# Fitting a minibinder to a FeoA-like domain

How does a small protein hold a surface where greasy side chains lie among positive charges and backbone groups that need hydrogen bonds? That is the problem posed by the ferrous iron transporter FeoA-like domain-containing protein of Helicobacter fennelliae. All structures and binding changes here come from computation, and none has been observed experimentally.

The target: MQTPNTKNTALITLDKCKKNHRYTIASIAIPNESLRERFISMGITKGADFTLLYTSLKNLTYSIQINCSQIALRKNEAKLINVVEKLCPNTIKSSHK

The starting binder, 89 residues long: MSKSEKVIKKLKKILRKIDKAKSKKERKKYEKKLKKYIDKNDEESGVIFVEDKNGNPLILEVKNGRVVRTIPAPSKAPKEIIAIFKKNQ

Backbone model:
């Protein structure tokens, strides 16, 4: 039995994101309540949209634009955040109206 | 003065010494100092050293997980500053 259901958009972790691309948070693997409170306070919740802005020169810190804030995440925190790329669905708008 | 402000001042001082170095040997001395200082402090102090989209170095000040300032790293040769951290270039 063949299943043709190939994933349309793969889930990746935030540390694998491309700079200046937009993403939606799909899920977060919260290991403890302290981290949950920290993520909530930073707006890091399921369904939130963000853009990856910068990575540190050692790739240990990730700066994202989320809501109206720029948030800095450590790589070990970024690995807990599963995301899906938010593509621009209306690229047809560049065509003739 | 906050810890992050002290680190930013120290980073700027090292960067100015790199710009003012009178020889290649002196410049390399301060370039090594910059790398060591960033490696030691870049995340513990709330200060992060990053590369912008044009390849220029930026300093991010972070408080409580939030970036509160974005400061261009002062340099007469910004690409050479970035090159310090790119060992395979």
């Amino acid at each position: 039995m063949q299943t043709p259901n190939t994933k349309n958009t793969a889930l990746i972790t935030l540390d694998k994101c491309k700079k200046n691309h937009r993403y939606t948070i799909a899920s977060i693997a919260i290991p403890n309540e302290s981290l949950r409170e920290r993520f909530i306070s930073m707006g890091i919740t399921k369904g939130a949209d963000f853009t990856l802005l910068y990575t540190s020169l050692k790739n240990l810190t990730y700066s994202i634009q989320i809501n109206c804030s720029q948030i800095a995440l450590r790589k070990n925190e970024a690995k807990l955040i599963n995301v899906v790329e938010k593509l621009c669905p209306n690229t047809i708008k560049s065509s003739h109206k | 003065m906050s810890k992050s402000e002290k680190v930013i001042k120290k980073l700027k001082k090292i960067l100015r010494k790199i710009d003012k170095a009178k020889s290649k040997k002196e410049r390399k001395k301060y370039e090594k100092k910059l790398k060591k200082y960033i490696d030691k402090n870049d995340e513990e102090s709330g200060v992060i050293f990053v590369e912008d989209k044009n390849g220029n170095p930026l300093i991010l000040e972070v408080k409580n997980g939030r970036v509160v300032r974005t400061i261009p790293a002062p340099s007469k040769a910004p690409k050479e500053i970035i090159a310090i951290f790119k060992k395979n270039q």

Each design edits the parent sequence, meaning the best binder so far.

## The second helix and its neighbours

In the binder, D42 grazes target K58, E43 hydrogen-bonds to target T61 and pairs with target R74, and L60 rests on target Y54. Are D to Y at position 42, E to W at 43 and L to N at 60 favourable? No, they are predicted to be very unfavourable, and no reliable complex emerges. Losing two acids and a hydrophobic contact together may be too much.

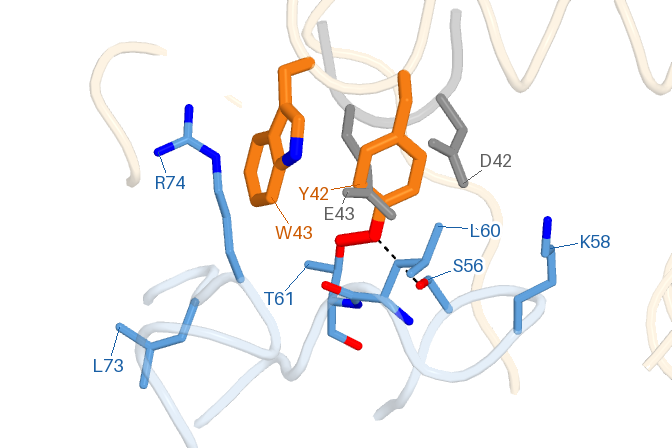
E to W at 43 and D to Y at 42 near target K58, T61 and R74, with old side chains gray, new ones orange and target residues blue. Each close-up shows one of several predicted models, with close polar atoms joined by dashes; the text follows the consensus of the predictions, so the two can differ.

Binder K12, in the first helix, has no lasting target contact. After K to L at position 12 and D to E at 42, is binding more or less avid? Apparently neither, in the prediction. The longer E42 hydrogen-bonds to target S56 and T61, but losses elsewhere, including binder E43's salt bridge to target R74, may cancel the gain.

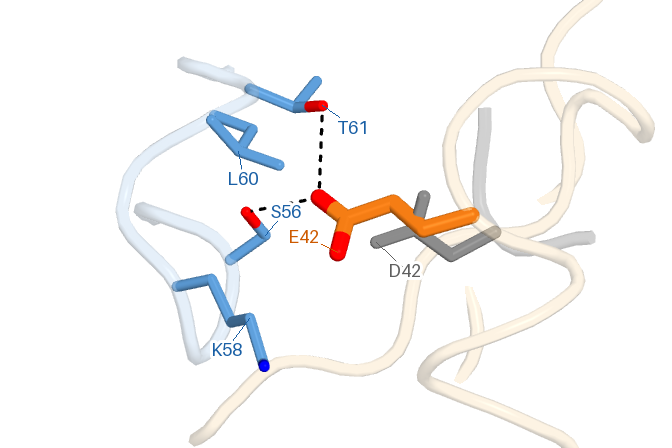
D to E at 42, with target S56, K58 and T61.

Binder I8 also lacks a steady contact, while F49, in the first strand, meets target L57 through both side chain and backbone. What would you anticipate from I to L at position 8, D to E at 42 and F to L at 49? Essentially no predicted change, so the parent sequence stays. E42 forms the same bonds and L49 keeps both contacts, suggesting that a ring is optional there.

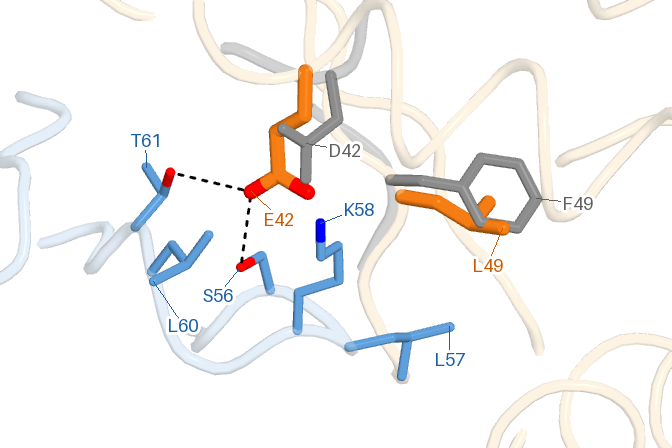
D to E at 42 and F to L at 49, with target S56, L57 and T61.

Binder F85, in the third helix, also presses on target L57. Following F to M at position 49 and F to W at 85, how does the binder compare? It is predicted to bind better and becomes the parent sequence. Both residues keep their contacts, and binder E43 gains a hydrogen bond to target S56. A flexible methionine and a broader ring may enclose the leucine better, though their contributions cannot be separated.

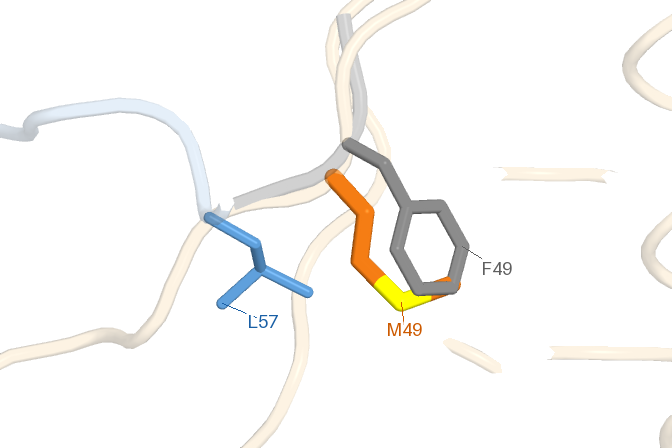
F to M at 49, with target L57.

## The charged rim

Binder E44 skims target R74, and E51 skims target K19, Y54 and T55. Binder R66, in the third strand, lies along target I71 and hydrogen-bonds to target S41's backbone. Should we expect E to K at position 44, E to R at 51 and R to N at 66 to boost binding? No, expect a steep decline. K44 has no steady partner, R51 leans on target L57, and N66 loses the S41 bond. Positive charge probably suits this basic neighbourhood poorly, and asparagine lacks arginine's reach.

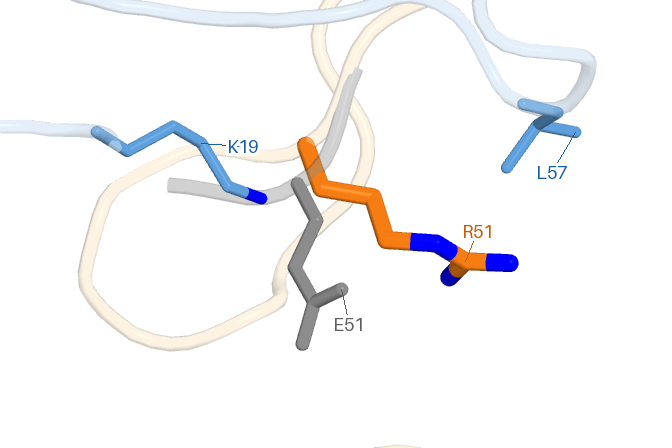
E to R at 51, with target K19 and L57.

Binder D42 now brushes target K58, L60 and R74, while E43 bonds to target S56 and T61 and rests on target L60. Could you say whether D to I at position 42, E to S at 43 and R to V at 66 help? The model finds them strongly unfavourable. I42 and S43 lose contact, V66 only grazes target Q70 and I71, and binder W85 leaves target L57. Polar anchors on both sides of the interface seem to have gone.

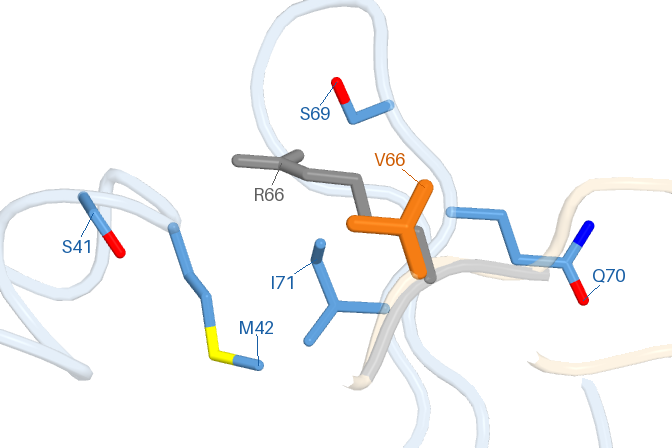
R to V at 66, with target S41, Q70 and I71.

Binder K86 has no steady partner. Do D to K at position 42, E to S at 43 and K to R at 86 make binding more or less avid? Less avid, the prediction suggests. R86 reaches target L57, but K42 and S43 hold nothing, and binder M49 loses its backbone bond. Again, the missing acids are a plausible cause.

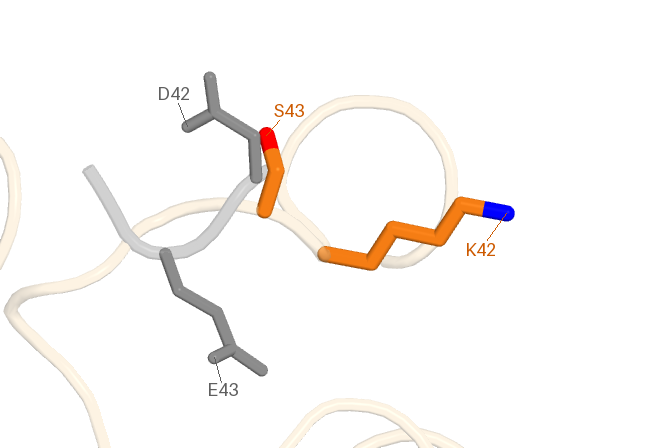
E to S at 43 and D to K at 42, with the old binder overlaid on the new pose and no target residue near enough to draw.

## Along the binder's sheet

Binder V50 sits against target Y54 and T55, beside the lightly engaged E51. What outcome would you anticipate for V to L at position 50 and E to Q at 51? A large predicted decline, with no dependable docking arrangement. Leucine may crowd the strand, or the charge near target K19 may be missed.

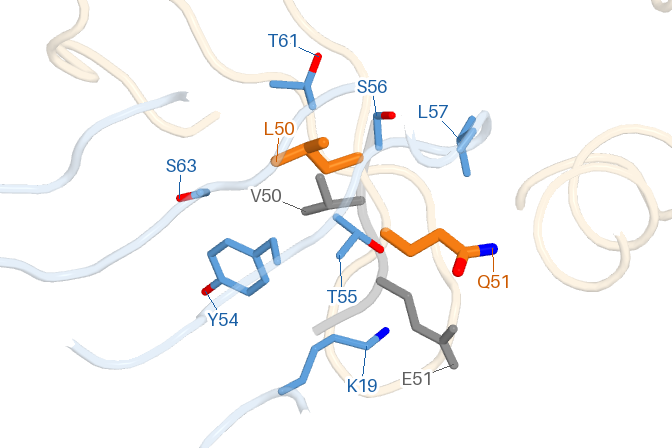
V to L at 50 and E to Q at 51, with target K19, Y54 and T55.

Binder L58 and L60, in the second strand, both cover target Y54, while E43 holds target S56 and T61. How does a design with E to G at position 43, L to K at 58 and L to R at 60 compare? It is modelled to bind far worse, and its placement is uncertain. Charges probably cover the ring poorly, and glycine has no side chain to bond with.

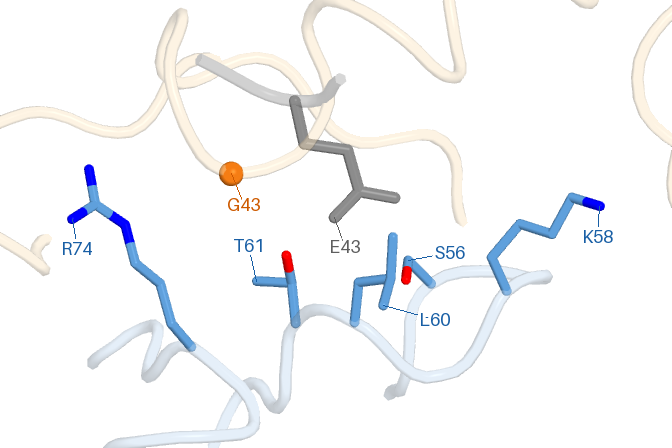
E to G at 43, with target S56, T61 and R74.

At those contacts with target Y54, S41 and I71, should L to I at position 58 and R to N at 66 boost binding? No, expect a decline. I58 still meets the tyrosine, but N66 scarcely reaches the target, and binder E43 and I48 let go of target S56. The shortened side chain at 66 is the likelier cause.

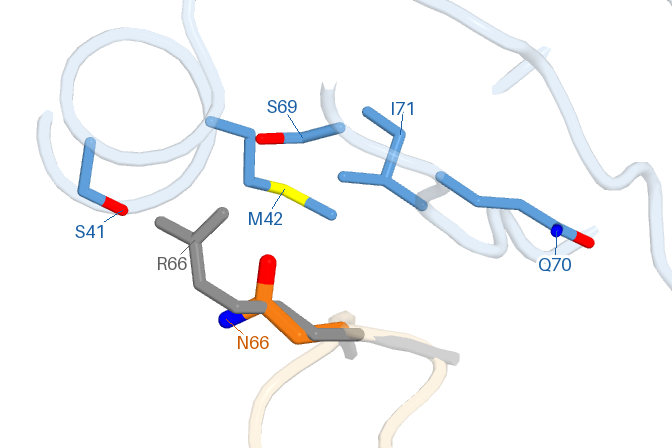
R to N at 66, with target S41, Q70 and I71.

Binder I38, like D42, just brushes target K58. Is it favourable to change I to L at position 38 and D to E at 42? No, the prediction is unfavourable. L38 loses touch, E42 merely grazes target S56 and T61, and binder E43 loses its S56 bond. Glutamate's usefulness seems to depend on how the helix sits.

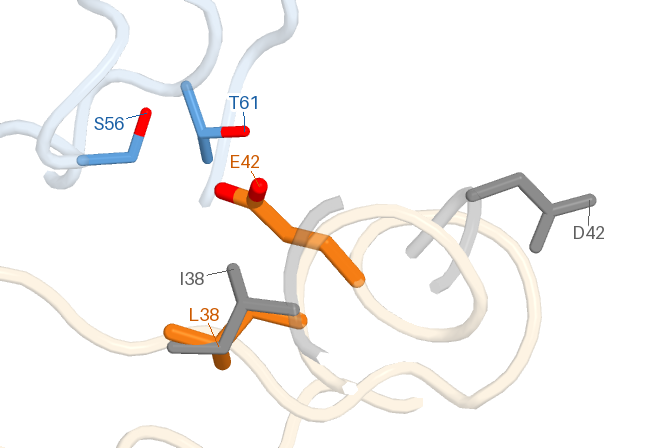
D to E at 42 and I to L at 38, with target S56 and T61 and the old binder overlaid on the new pose.

With binder I38 near target K58 and binder L60 on target Y54, is binding more or less avid after I to M at position 38 and L to A at 60? Much less, by computation. M38 finds target L57 and new salt bridges form elsewhere, but A60 loses the tyrosine. That cover may be worth more than the added charge pairs.

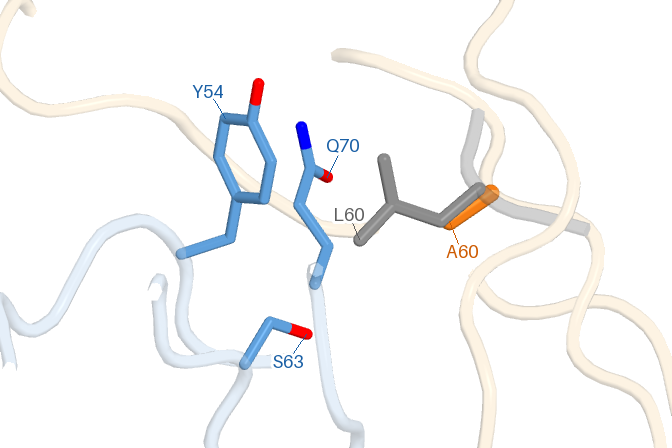
L to A at 60, with target Y54, S63 and Q70.

Binder V67 packs against target Q70 and pairs with its backbone, while E51 lies near target K19, Y54 and T55. What would you anticipate from E to D at position 51 and V to I at 67? A sharp predicted decline. I67 keeps both contacts and D51 skims only target Y54, which hardly explains so large a loss.

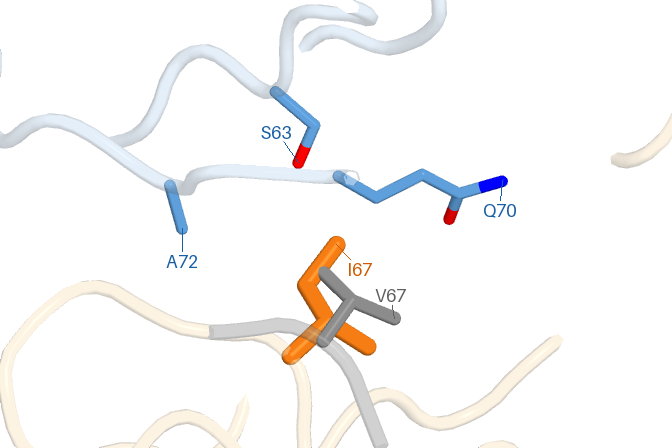
V to I at 67, with target S63, Q70 and A72.

Return to binder E43, on target S56 and T61, and the leucines over target Y54. Following E to S at position 43, L to Q at 58 and L to N at 60, how does the binder compare? It is predicted to bind far worse. Q58 still meets the tyrosine and hydrogen-bonds to it, but N60 and S43 make only glancing contacts. A new polar bond apparently cannot repay these losses.

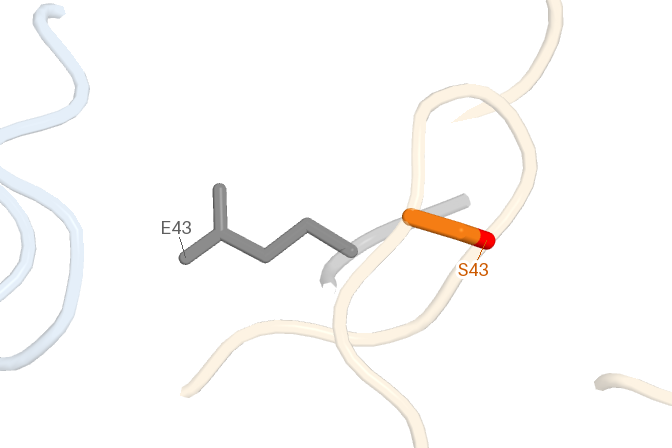
E to S at 43, with the old binder overlaid on the new pose and no target residue within drawing range.

## The helices and the strand edges

Binder I8 and P78 have no steady target contacts, and D42 has only faint ones. Should I to L at position 8, D to E at 42 and P to I at 78 boost binding? Yes, a large boost is predicted, and this becomes the parent sequence. E42 bonds to target S56 and T61, taking over from binder E43, and also engages T61's backbone and forms a salt bridge with target R74. Binder D39 pairs with target K58, and E51's backbone bonds to target K19 and T55.

L8 and I78 make no steady contact themselves. Since earlier E42 designs bring no predicted gain, the combination seems to matter, perhaps because replacing proline reseats the third helix.

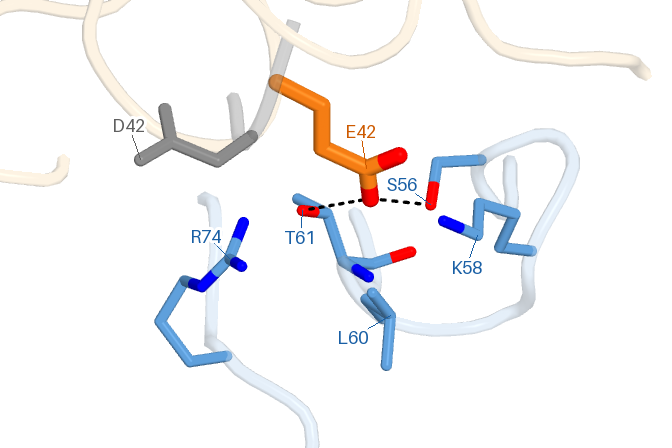
D to E at 42, with target S56, T61 and R74.

Binder M49 covers target L57, V62 covers target A72, and R66 holds target S41 and I71. Would you call M to G at position 49, V to I at 62 and R to L at 66 favourable? The model says very unfavourable, and offers no trustworthy complex. Glycine probably uncovers L57, and leucine's side chain cannot hydrogen-bond to S41.

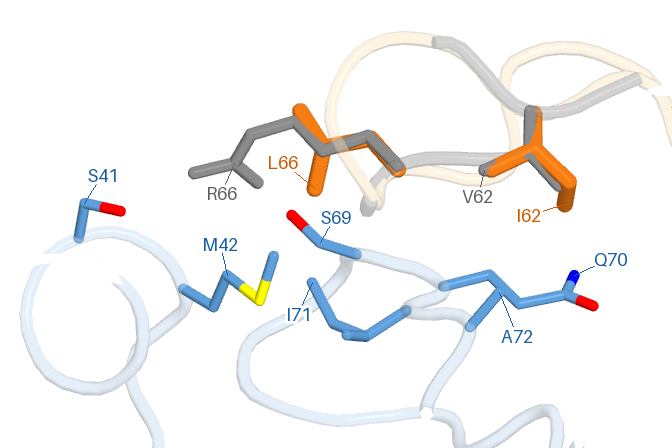
R to L at 66 and V to I at 62, with target S41, I71 and A72.

Binder D39 forms a salt bridge with target K58, and R66 still bonds to target S41. After D to W at position 39 and R to E at 66, is binding more or less avid? Less, it seems from the model. W39 lies against target L57 and K58 with a backbone bond to the lysine, and E66 keeps target I71. The salt bridge and the S41 bond vanish, however, which may outweigh the added packing.

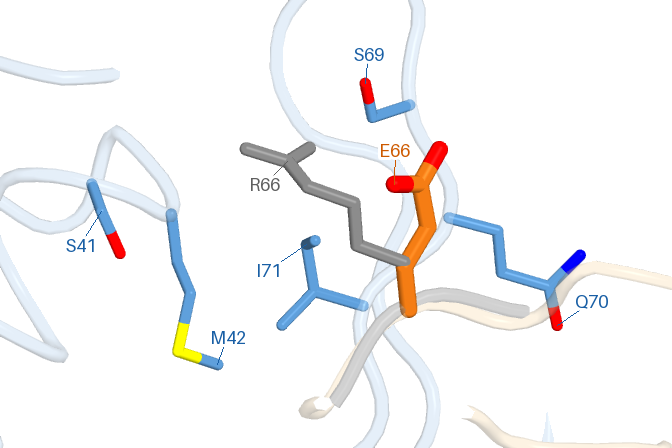
R to E at 66, with target S41 and I71.

Binder N64, in a loop, brushes target R38 and M42, while M49 rests on target L57. What would you anticipate from M to L at position 49 and N to W at 64? A predicted decline. L49 keeps its contact, W64 only grazes target M42, and binder E42 loses its bond to target T61's backbone. The tryptophan seems to find no pocket, though the cause remains unclear.

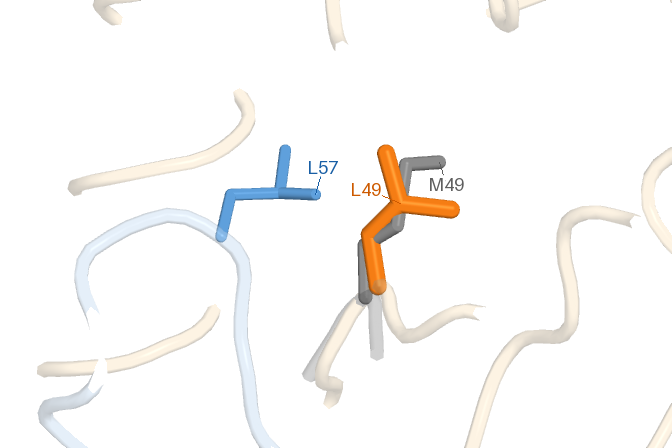
M to L at 49, with target L57.

## What the target asks for

The best design carries I to L at position 8, D to E at 42, F to M at 49, P to I at 78 and F to W at 85. It is predicted to bind far better than the start, with a confidently modelled interface.

Its sequence: MSKSEKVLKKLKKILRKIDKAKSKKERKKYEKKLKKYIDKNEEESGVIMVEDKNGNPLILEVKNGRVVRTIPAPSKAIKEIIAIWKKNQ

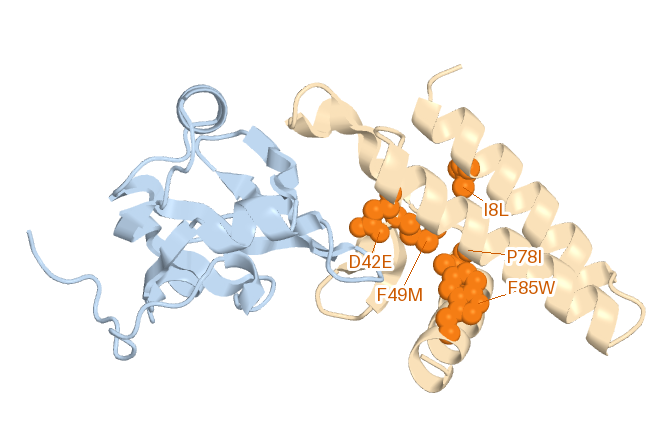
The whole final complex, with the target pale blue, the binder pale orange and side chains that differ from the start as orange spheres.

The predictions favor hydrophobic cover in two places: binder I38, M49, I82 and W85 around target L57, and binder V50, L58 and L60 against target Y54. Backbone pairing fastens the edges, joining binder E51 to target T55, and binder G65 and V67 to target A72 and Q70.

Around that core, they favor aspartate at binder position 39 for target K58, glutamate at 42 for target S56, T61 and R74, in the company of L8 and I78, and arginine at 66 for target S41 and I71. They weigh against removing the acids at 42 and 43, making 60 small or polar, replacing R66, altering E51, or enlarging the valines at 50, 62 and 67. Because the edits come in groups, these cautions apply most firmly to the combinations tried.